# Nanobody replacements at the interface with an MmcQ/YjbR family protein

Target, an MmcQ/YjbR family DNA-binding protein: MTLFDRKTFDRVLGEWPGVRFVDQWDSHVAKVGDKVFAVLGEREDWRLVVKCSEESFEILTSLEGIAQAPYFAKRKWISIGDHSPLEQEELEHYVRRSYELVAAGLTKKLRGELGIVIDNAPRL

Starting nanobody binder, numbered sequentially: QVQLVESGGGLVQVGGSLRLSCVVSGSISGWYLIGWYRQAPGKRREMVADIDMLGDTDYAGSVKGRFTISRDNAKKTSYLQMNNVKPEDTGVYYCRLLAGGDYWGQGTQVTVSS

A model of the two together, with the target as the first chain:
Amino acid sequence: MTLFDRKTFDRVLGEWPGVRFVDQWDSHVAKVGDKVFAVLGEREDWRLVVKCSEESFEILTSLEGIAQAPYFAKRKWISIGDHSPLEQEELEHYVRRSYELVAAGLTKKLRGELGIVIDNAPRL
Amino acid sequence: QVQLVESGGGLVQVGGSLRLSCVVSGSISGWYLIGWYRQAPGKRREMVADIDMLGDTDYAGSVKGRFTISRDNAKKTSYLQMNNVKPEDTGVYYCRLLAGGDYWGQGTQVTVSS
């Protein structure tokens, strides 16, 4: 079972501090705090939608089955199709990266209240 | 069925301001992106500004700092506030909605006079 499966998606992402899910806008949406960080859809061009770094955006969108996600103004969101070359471990890495990028945009106060620890320091 | 109607175009003096509106009718249940595009005579239609459902925006370099895109979800309307207009801003301005389909309005003329 992969992150393209809703139960796996919820189980994996739901372990992370501050994550909640809502069905909204014809999609299954994961949020940290009140901010979207991942979307699970059913269309080929809207399957697993995540935020990524500018560097990762250029690299990943060069792969088959991965493109700039529609409906976002910034070139920071990608849609990963289920026919892409990414393995489960890589999928989890990029979803986790999206969570970190979005959570970094929350206030330090809110991250503290939600129990979120991210950023520059490695955790043991 | 989705329809877009632009309004607010007209004649504006160099350095002046103008506000365009785009009213969206019909039902949209999923994710969408609203944008403004423009076309000068003899040129390709070019992106001016986009706004998404998260409120994030993007602008063409030629208008950044002078134009502001916004939206009112309750009125299903997007606005383009055009400030400090230049002769190069003259053209037909089109509203675009990407929402399962790709929809365009009829356009509204903006003419910048000296």

All structures are model-generated, and the effects on binding are predicted from them rather than measured.

## Round 1

The binder receives Ser29Leu + Gly30Met + Thr57Trp. Its Ser29 hydrogen-bonds to target Asp26, Gly30 grazes target Trp25 and Asp26, and the Thr57 backbone bonds to target Lys74. The predicted effect is strongly negative, so the starting design remains the current lead. The variant cannot be placed reliably, perhaps because of the added bulk.

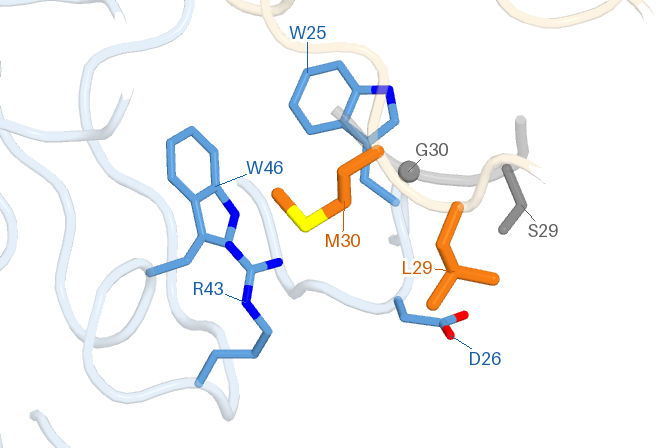
Gly30Met and Ser29Leu (old side chains gray, new ones orange) with target Trp25, Asp26, Arg43 and Trp46 (blue). In every panel, a dashed line is a polar contact in that particular model; the discussion ignores those that don't recur across predictions.

## Round 2

Ser29Trp + Tyr32Ser + Ala99Leu replaces the serine bonded to target Asp26 and two residues that brush target Tyr71. The modelled interface deteriorates sharply. No dependable binding mode emerges, so contacts cannot explain the loss.

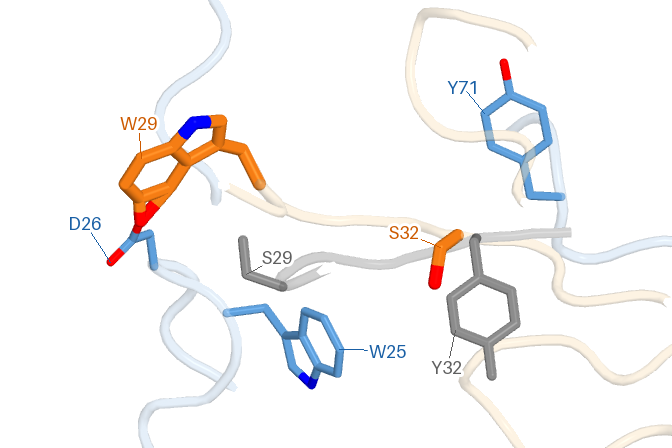
Tyr32Ser and Ser29Trp with target Trp25, Asp26 and Tyr71.

## Round 3

Ser29Val + Asp52Met + Met53Val alters the same serine and two CDR2 residues. Binder Asp52 rests against target Phe72 and Ala73, hydrogen-bonding to the latter's backbone, while Met53 contacts target Trp25. The combination is computed to be highly unfavorable. Its placement is uncertain, possibly because methionine cannot reproduce the aspartate's bond.

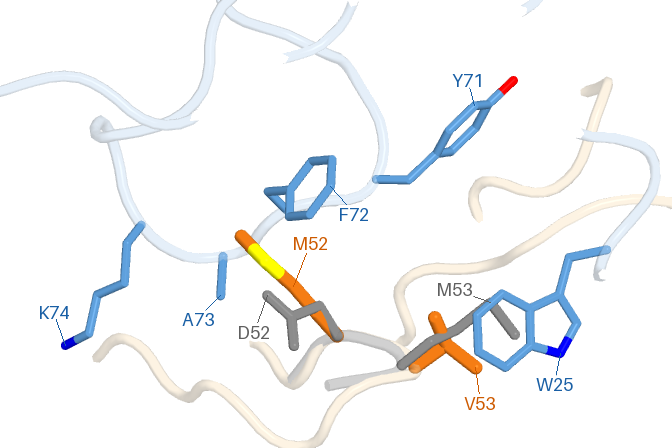
Asp52Met and Met53Val, overlaid on the earlier pose, with target Trp25, Phe72 and Ala73.

## Round 4

In Leu54Arg + Asp56Asn + Gly100Gln, the outgoing leucine sits against target Val36, Phe72 and Trp77, the aspartate meets target Lys74, and the glycine backbone bonds to target Tyr71. A large negative effect is predicted. The new contacts are unresolved, but charged arginine probably suits the leucine's hydrophobic patch poorly.

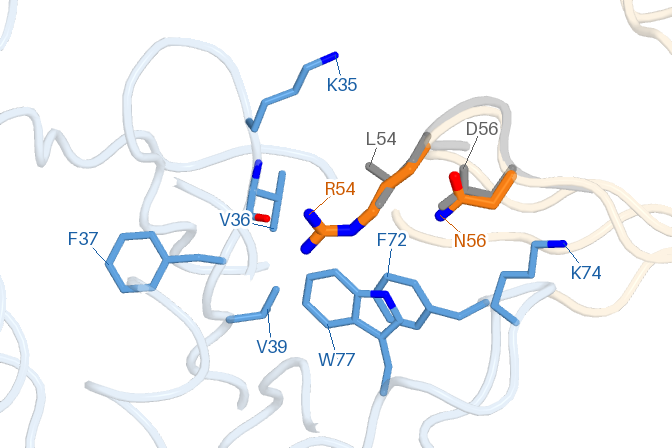
Leu54Arg and Asp56Asn, overlaid on the earlier pose, with target Val36, Phe72, Lys74 and Trp77.

## Round 5

Next comes Trp31His + Leu54Asn + Thr57Ser. Binder Trp31 lies among target Trp25, Val36, Val39, Trp46, Tyr71 and Phe72 and bonds to target Ser27. Leu54 covers its hydrophobic patch, and Thr57 bonds to target Lys74. The modelled interface deteriorates.

The binder docks differently: His31 only skims target Ser27 and Val39, and Ser57 target Arg75. Asn54 meets target Lys35 and Val36, bonding to the latter's backbone. Lost hydrophobic burial probably outweighs that bond.

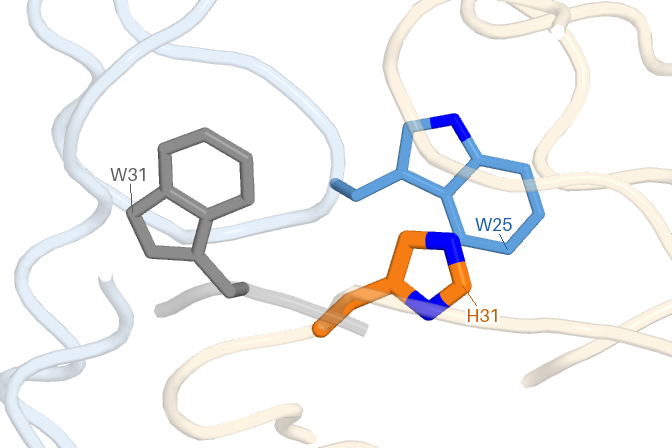
Trp31His with target Trp25, the old binder overlaid on the new pose.

## Round 6

Asp52Trp + Asp56Tyr puts aromatic rings where aspartates contact target Phe72, Ala73 and Lys74. The pair is computed to be very unfavorable. No reliable pose results, and crowding or loss of the bond to target Ala73 may be responsible.

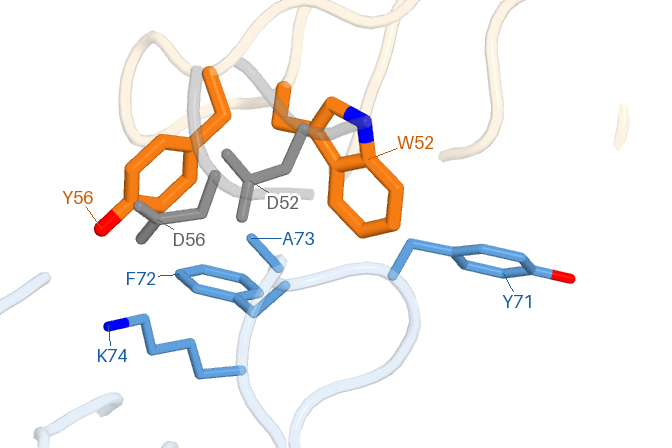
Asp52Trp and Asp56Tyr with target Tyr71 through Lys74.

## Round 7

Gly30Trp + Asp52Leu changes the glycine beside target Trp25 and Asp26 and the aspartate bonded to target Ala73. The predicted effect is strongly negative, and the placement is unresolved. Leucine roughly matches aspartate in shape, suggesting that polarity matters here, although the tryptophan could equally be the cause.

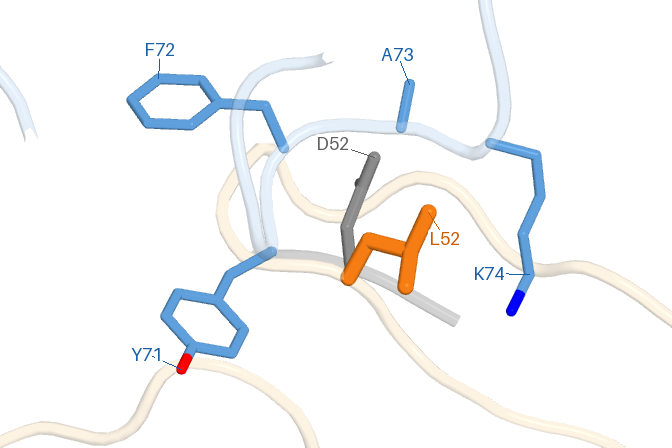
Asp52Leu with target Tyr71 through Lys74.

## Round 8

Tyr32His + Leu33Phe + Thr57Ala replaces a tyrosine grazing target Tyr71, a leucine against target Tyr71 and Ala73, and the threonine bonded to target Lys74. The modelled interface deteriorates severely. Without a trustworthy pose, crowding by phenylalanine is only a conjecture.

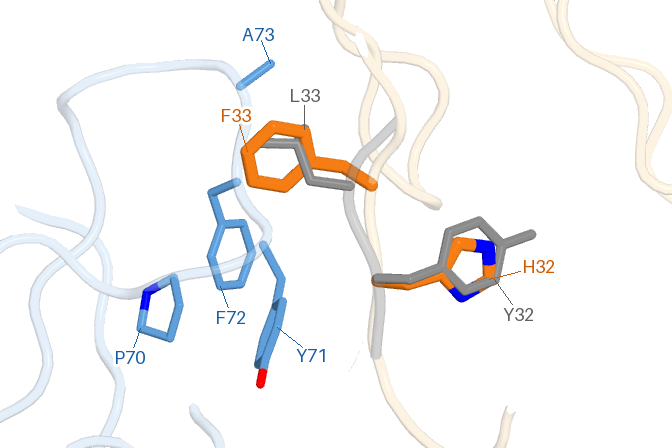
Tyr32His and Leu33Phe, overlaid on the earlier pose, with target Pro70 through Ala73.

## Round 9

Asp58Ser + Ala99Trp changes residues in marginal contact with target Ala73 and Tyr71, respectively. The predicted effect is about neutral, and the starting design remains the current lead. Ser58 settles against target Ala73, and binder Trp31 gains a bond to the target Trp25 backbone. Trp99 still only skims target Tyr71, so its ring apparently adds little.

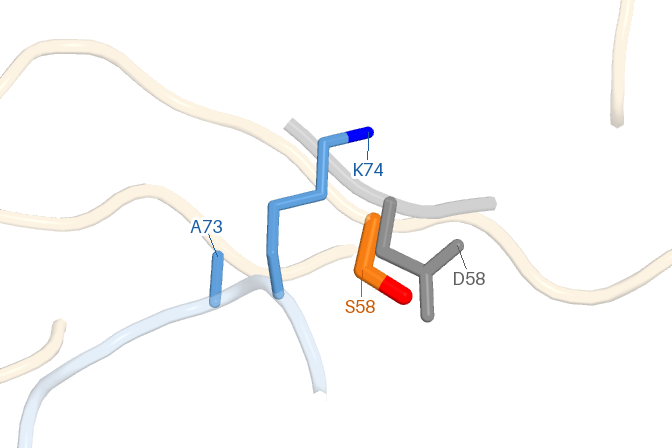
Asp58Ser with target Ala73 and Lys74.

## Round 10

Ser29Met + Trp31Ile replaces the serine bonded to target Asp26 and the tryptophan in the target's aromatic cluster. The modelled interface improves, making this the current lead.

In a shifted pose, Met29 meets target Glu42, and Ile31 contacts target Val39, Trp46, Val49, Pro70, Tyr71 and Phe72. Binder Val24 and Ile28 take over from Met53 against target Trp25, and the Ile28 backbone bonds to target Asp26. Binder Asp52 and Asp56 lose packing against target Ala73 and Lys74. The smaller hydrophobic residue at 31 may let CDR1 reseat.

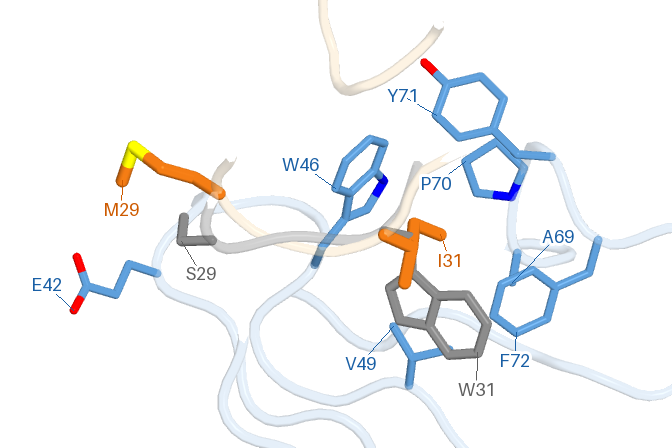
Trp31Ile and Ser29Met with target Glu42, Trp46, Val49 and Tyr71, the old binder overlaid on the new pose.

## Round 11

Ile31Phe + Leu98Arg + Ala99Tyr changes the isoleucine in the cluster, a leucine against target Tyr71, and an alanine brushing target Trp46 and Tyr71. The set is computed to be favorable and is carried forward.

The pose shifts again. Phe31 sits among target Trp25, Trp46, Tyr71 and Phe72, while Arg98 and Tyr99 lie against target Tyr71. Binder Leu33 and Asp52 regain packing with target Ala73, and Met53 with target Trp25, as binder Val24 and Ile28 disengage. Added aromatic packing plausibly contributes.

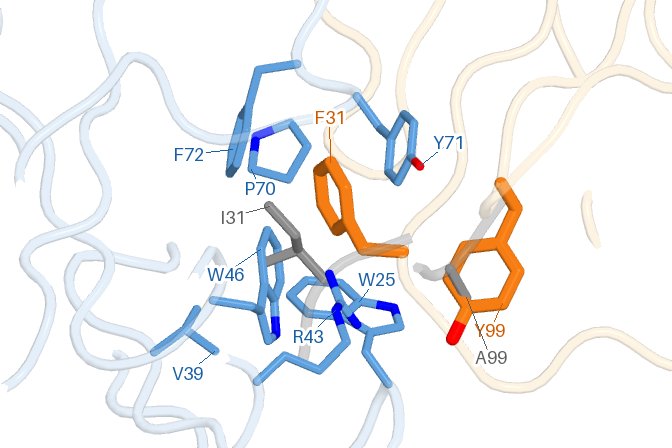
Ile31Phe and Ala99Tyr with target Trp25, Trp46, Tyr71 and Phe72.

## Round 12

Gly30Ser + Phe31Ser + Tyr32Asn replaces the ring in the cluster and its neighbors, which lightly touch target Trp25, Asp26 and Tyr71. The predicted effect is strongly negative. Ser30 bonds to target Trp25, and Ser31 to target Arg43, but position 31 loses target Tyr71 and Phe72. The new hydrogen bonds seem not to repay the lost burial.

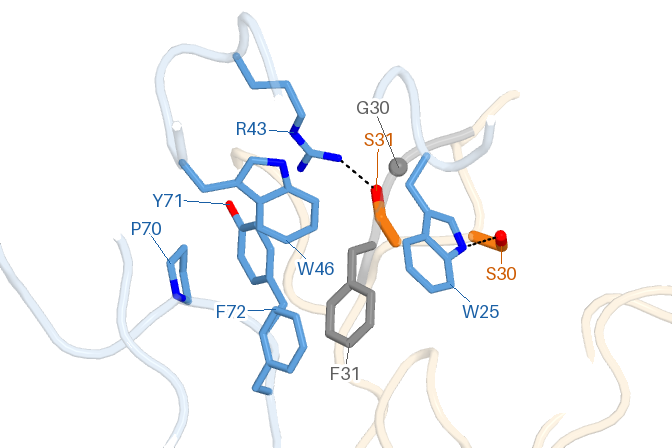
Phe31Ser and Gly30Ser with target Trp25, Arg43, Trp46 and Tyr71.

## Round 13

Gly30Lys + Phe31Tyr + Leu54Tyr alters the same glycine and phenylalanine, plus the leucine contacting target Trp25, Val36, Phe72 and Trp77. The modelled interface deteriorates greatly. Placement is unreliable; added bulk and hydroxyl groups may fit these hydrophobic sites poorly.

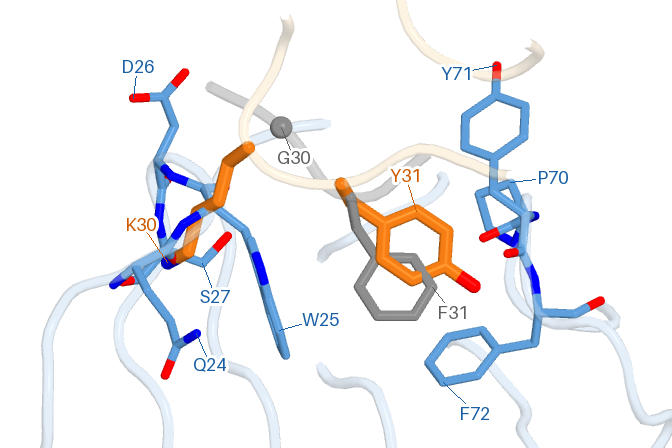
Phe31Tyr and Gly30Lys, overlaid on the earlier pose, with target Trp25, Asp26, Tyr71 and Phe72.

## Round 14

In Ile34Met + Asp58Asn + Gly100Leu, the outgoing isoleucine has no consistent target contact, the aspartate grazes target Ala73, and the glycine backbone bonds to target Tyr71. The predicted effect is positive, and the variant becomes the current lead.

Asn58 hydrogen-bonds to target Lys74 and the target Ala73 backbone, perhaps helped by an amide that can donate as well as accept. Leu100 keeps the backbone bond and adds packing against target Arg43. Met34 makes no lasting contact, though an indirect contribution is possible.

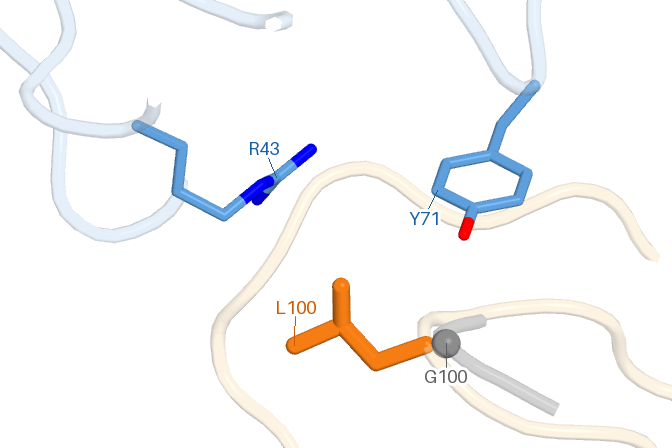
Gly100Leu with target Arg43 and Tyr71.

## Round 15

Asn58Asp + Tyr99Gly replaces the amide bonded to target Ala73 and Lys74, and the tyrosine that lies against target Tyr71 and now bonds to target Arg43. The pair is computed to be unfavorable. Asp58 only brushes target Ala73, and the backbone bond to target Tyr71 passes from binder Leu100 to Gly99. Either lost side chain could explain the decline.

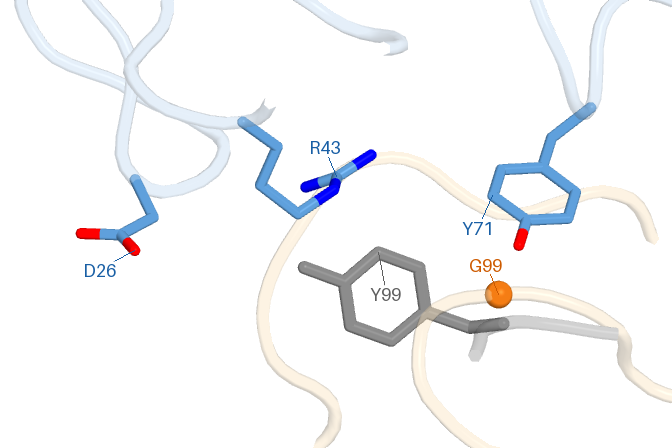
Tyr99Gly with target Asp26, Arg43 and Tyr71.

## Round 16

Phe31Leu + Tyr99Val + Leu100Phe changes the ring in the aromatic cluster and both residues engaging target Arg43 and Tyr71. The modelled interface deteriorates steeply, leaving no dependable pose. Since isoleucine is tolerated at 31 in round 10, the CDR3 replacements may share responsibility.

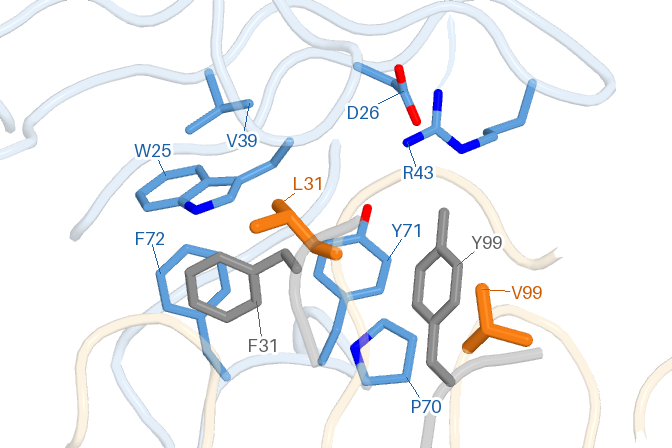
Phe31Leu and Tyr99Val with target Trp25, Arg43, Tyr71 and Phe72.

## Round 17

Met29Ser + Asn58Asp + Tyr99Ala restores three starting residues. Binder Met29 shares a backbone-to-backbone bond with target Trp25, Asn58 bonds to target Ala73 and Lys74, and Tyr99 engages target Arg43 and Tyr71. The predicted effect is negative.

Ser29 bonds to target Asp26 and the Ala99 backbone to target Tyr71, while Asp58 merely grazes target Ala73. As in round 15, binder Asn58, Tyr99 or both appear to matter.

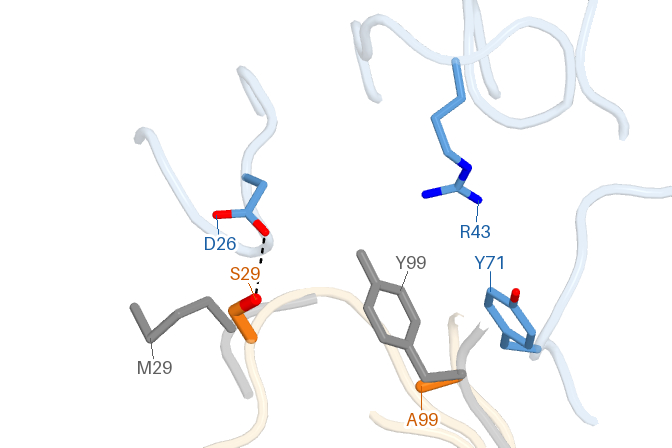
Tyr99Ala and Met29Ser with target Asp26, Arg43 and Tyr71.

## Final design and target preferences

The best design comes from round 14 and carries Ser29Met + Trp31Phe + Ile34Met + Asp58Asn + Leu98Arg + Ala99Tyr + Gly100Leu. Its interface is confidently modelled and predicted to be far better than the starting one.

Final sequence: QVQLVESGGGLVQVGGSLRLSCVVSGSIMGFYLMGWYRQAPGKRREMVADIDMLGDTNYAGSVKGRFTISRDNAKKTSYLQMNNVKPEDTGVYYCRLRYLGDYWGQGTQVTVSS

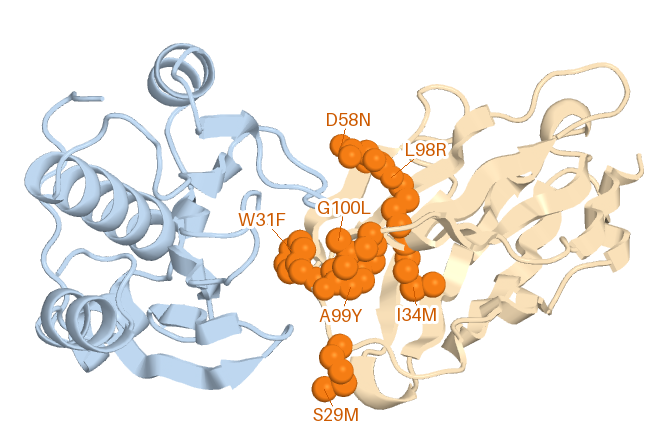
The final complex, with the target pale blue, the binder pale orange and side chains differing from the start as orange spheres.

The predictions favor hydrophobic binder residues on the target's aromatic surface: phenylalanine at 31 among target Trp25, Trp46, Tyr71 and Phe72, leucine at 54 against target Val36 and Trp77, and Leu33 and Met53 alongside. Around this core they favor hydrogen bonds from binder Asp52 and Asn58 to the target's Ala73–Lys74 loop, and from the Met29 backbone to target Trp25. In CDR3, they favor Arg98, Tyr99 and Leu100, which together cover target Tyr71 and Arg43.

They disfavor combinations that put histidine, serine or tyrosine at binder position 31, polar or bulkier residues at 54, or hydrophobic residues at 52. Every variant altering binder Gly30, Tyr32, Asp56 or Thr57 is also computed to be unfavorable. Because no replacement is tested alone, these preferences for individual positions remain inferences.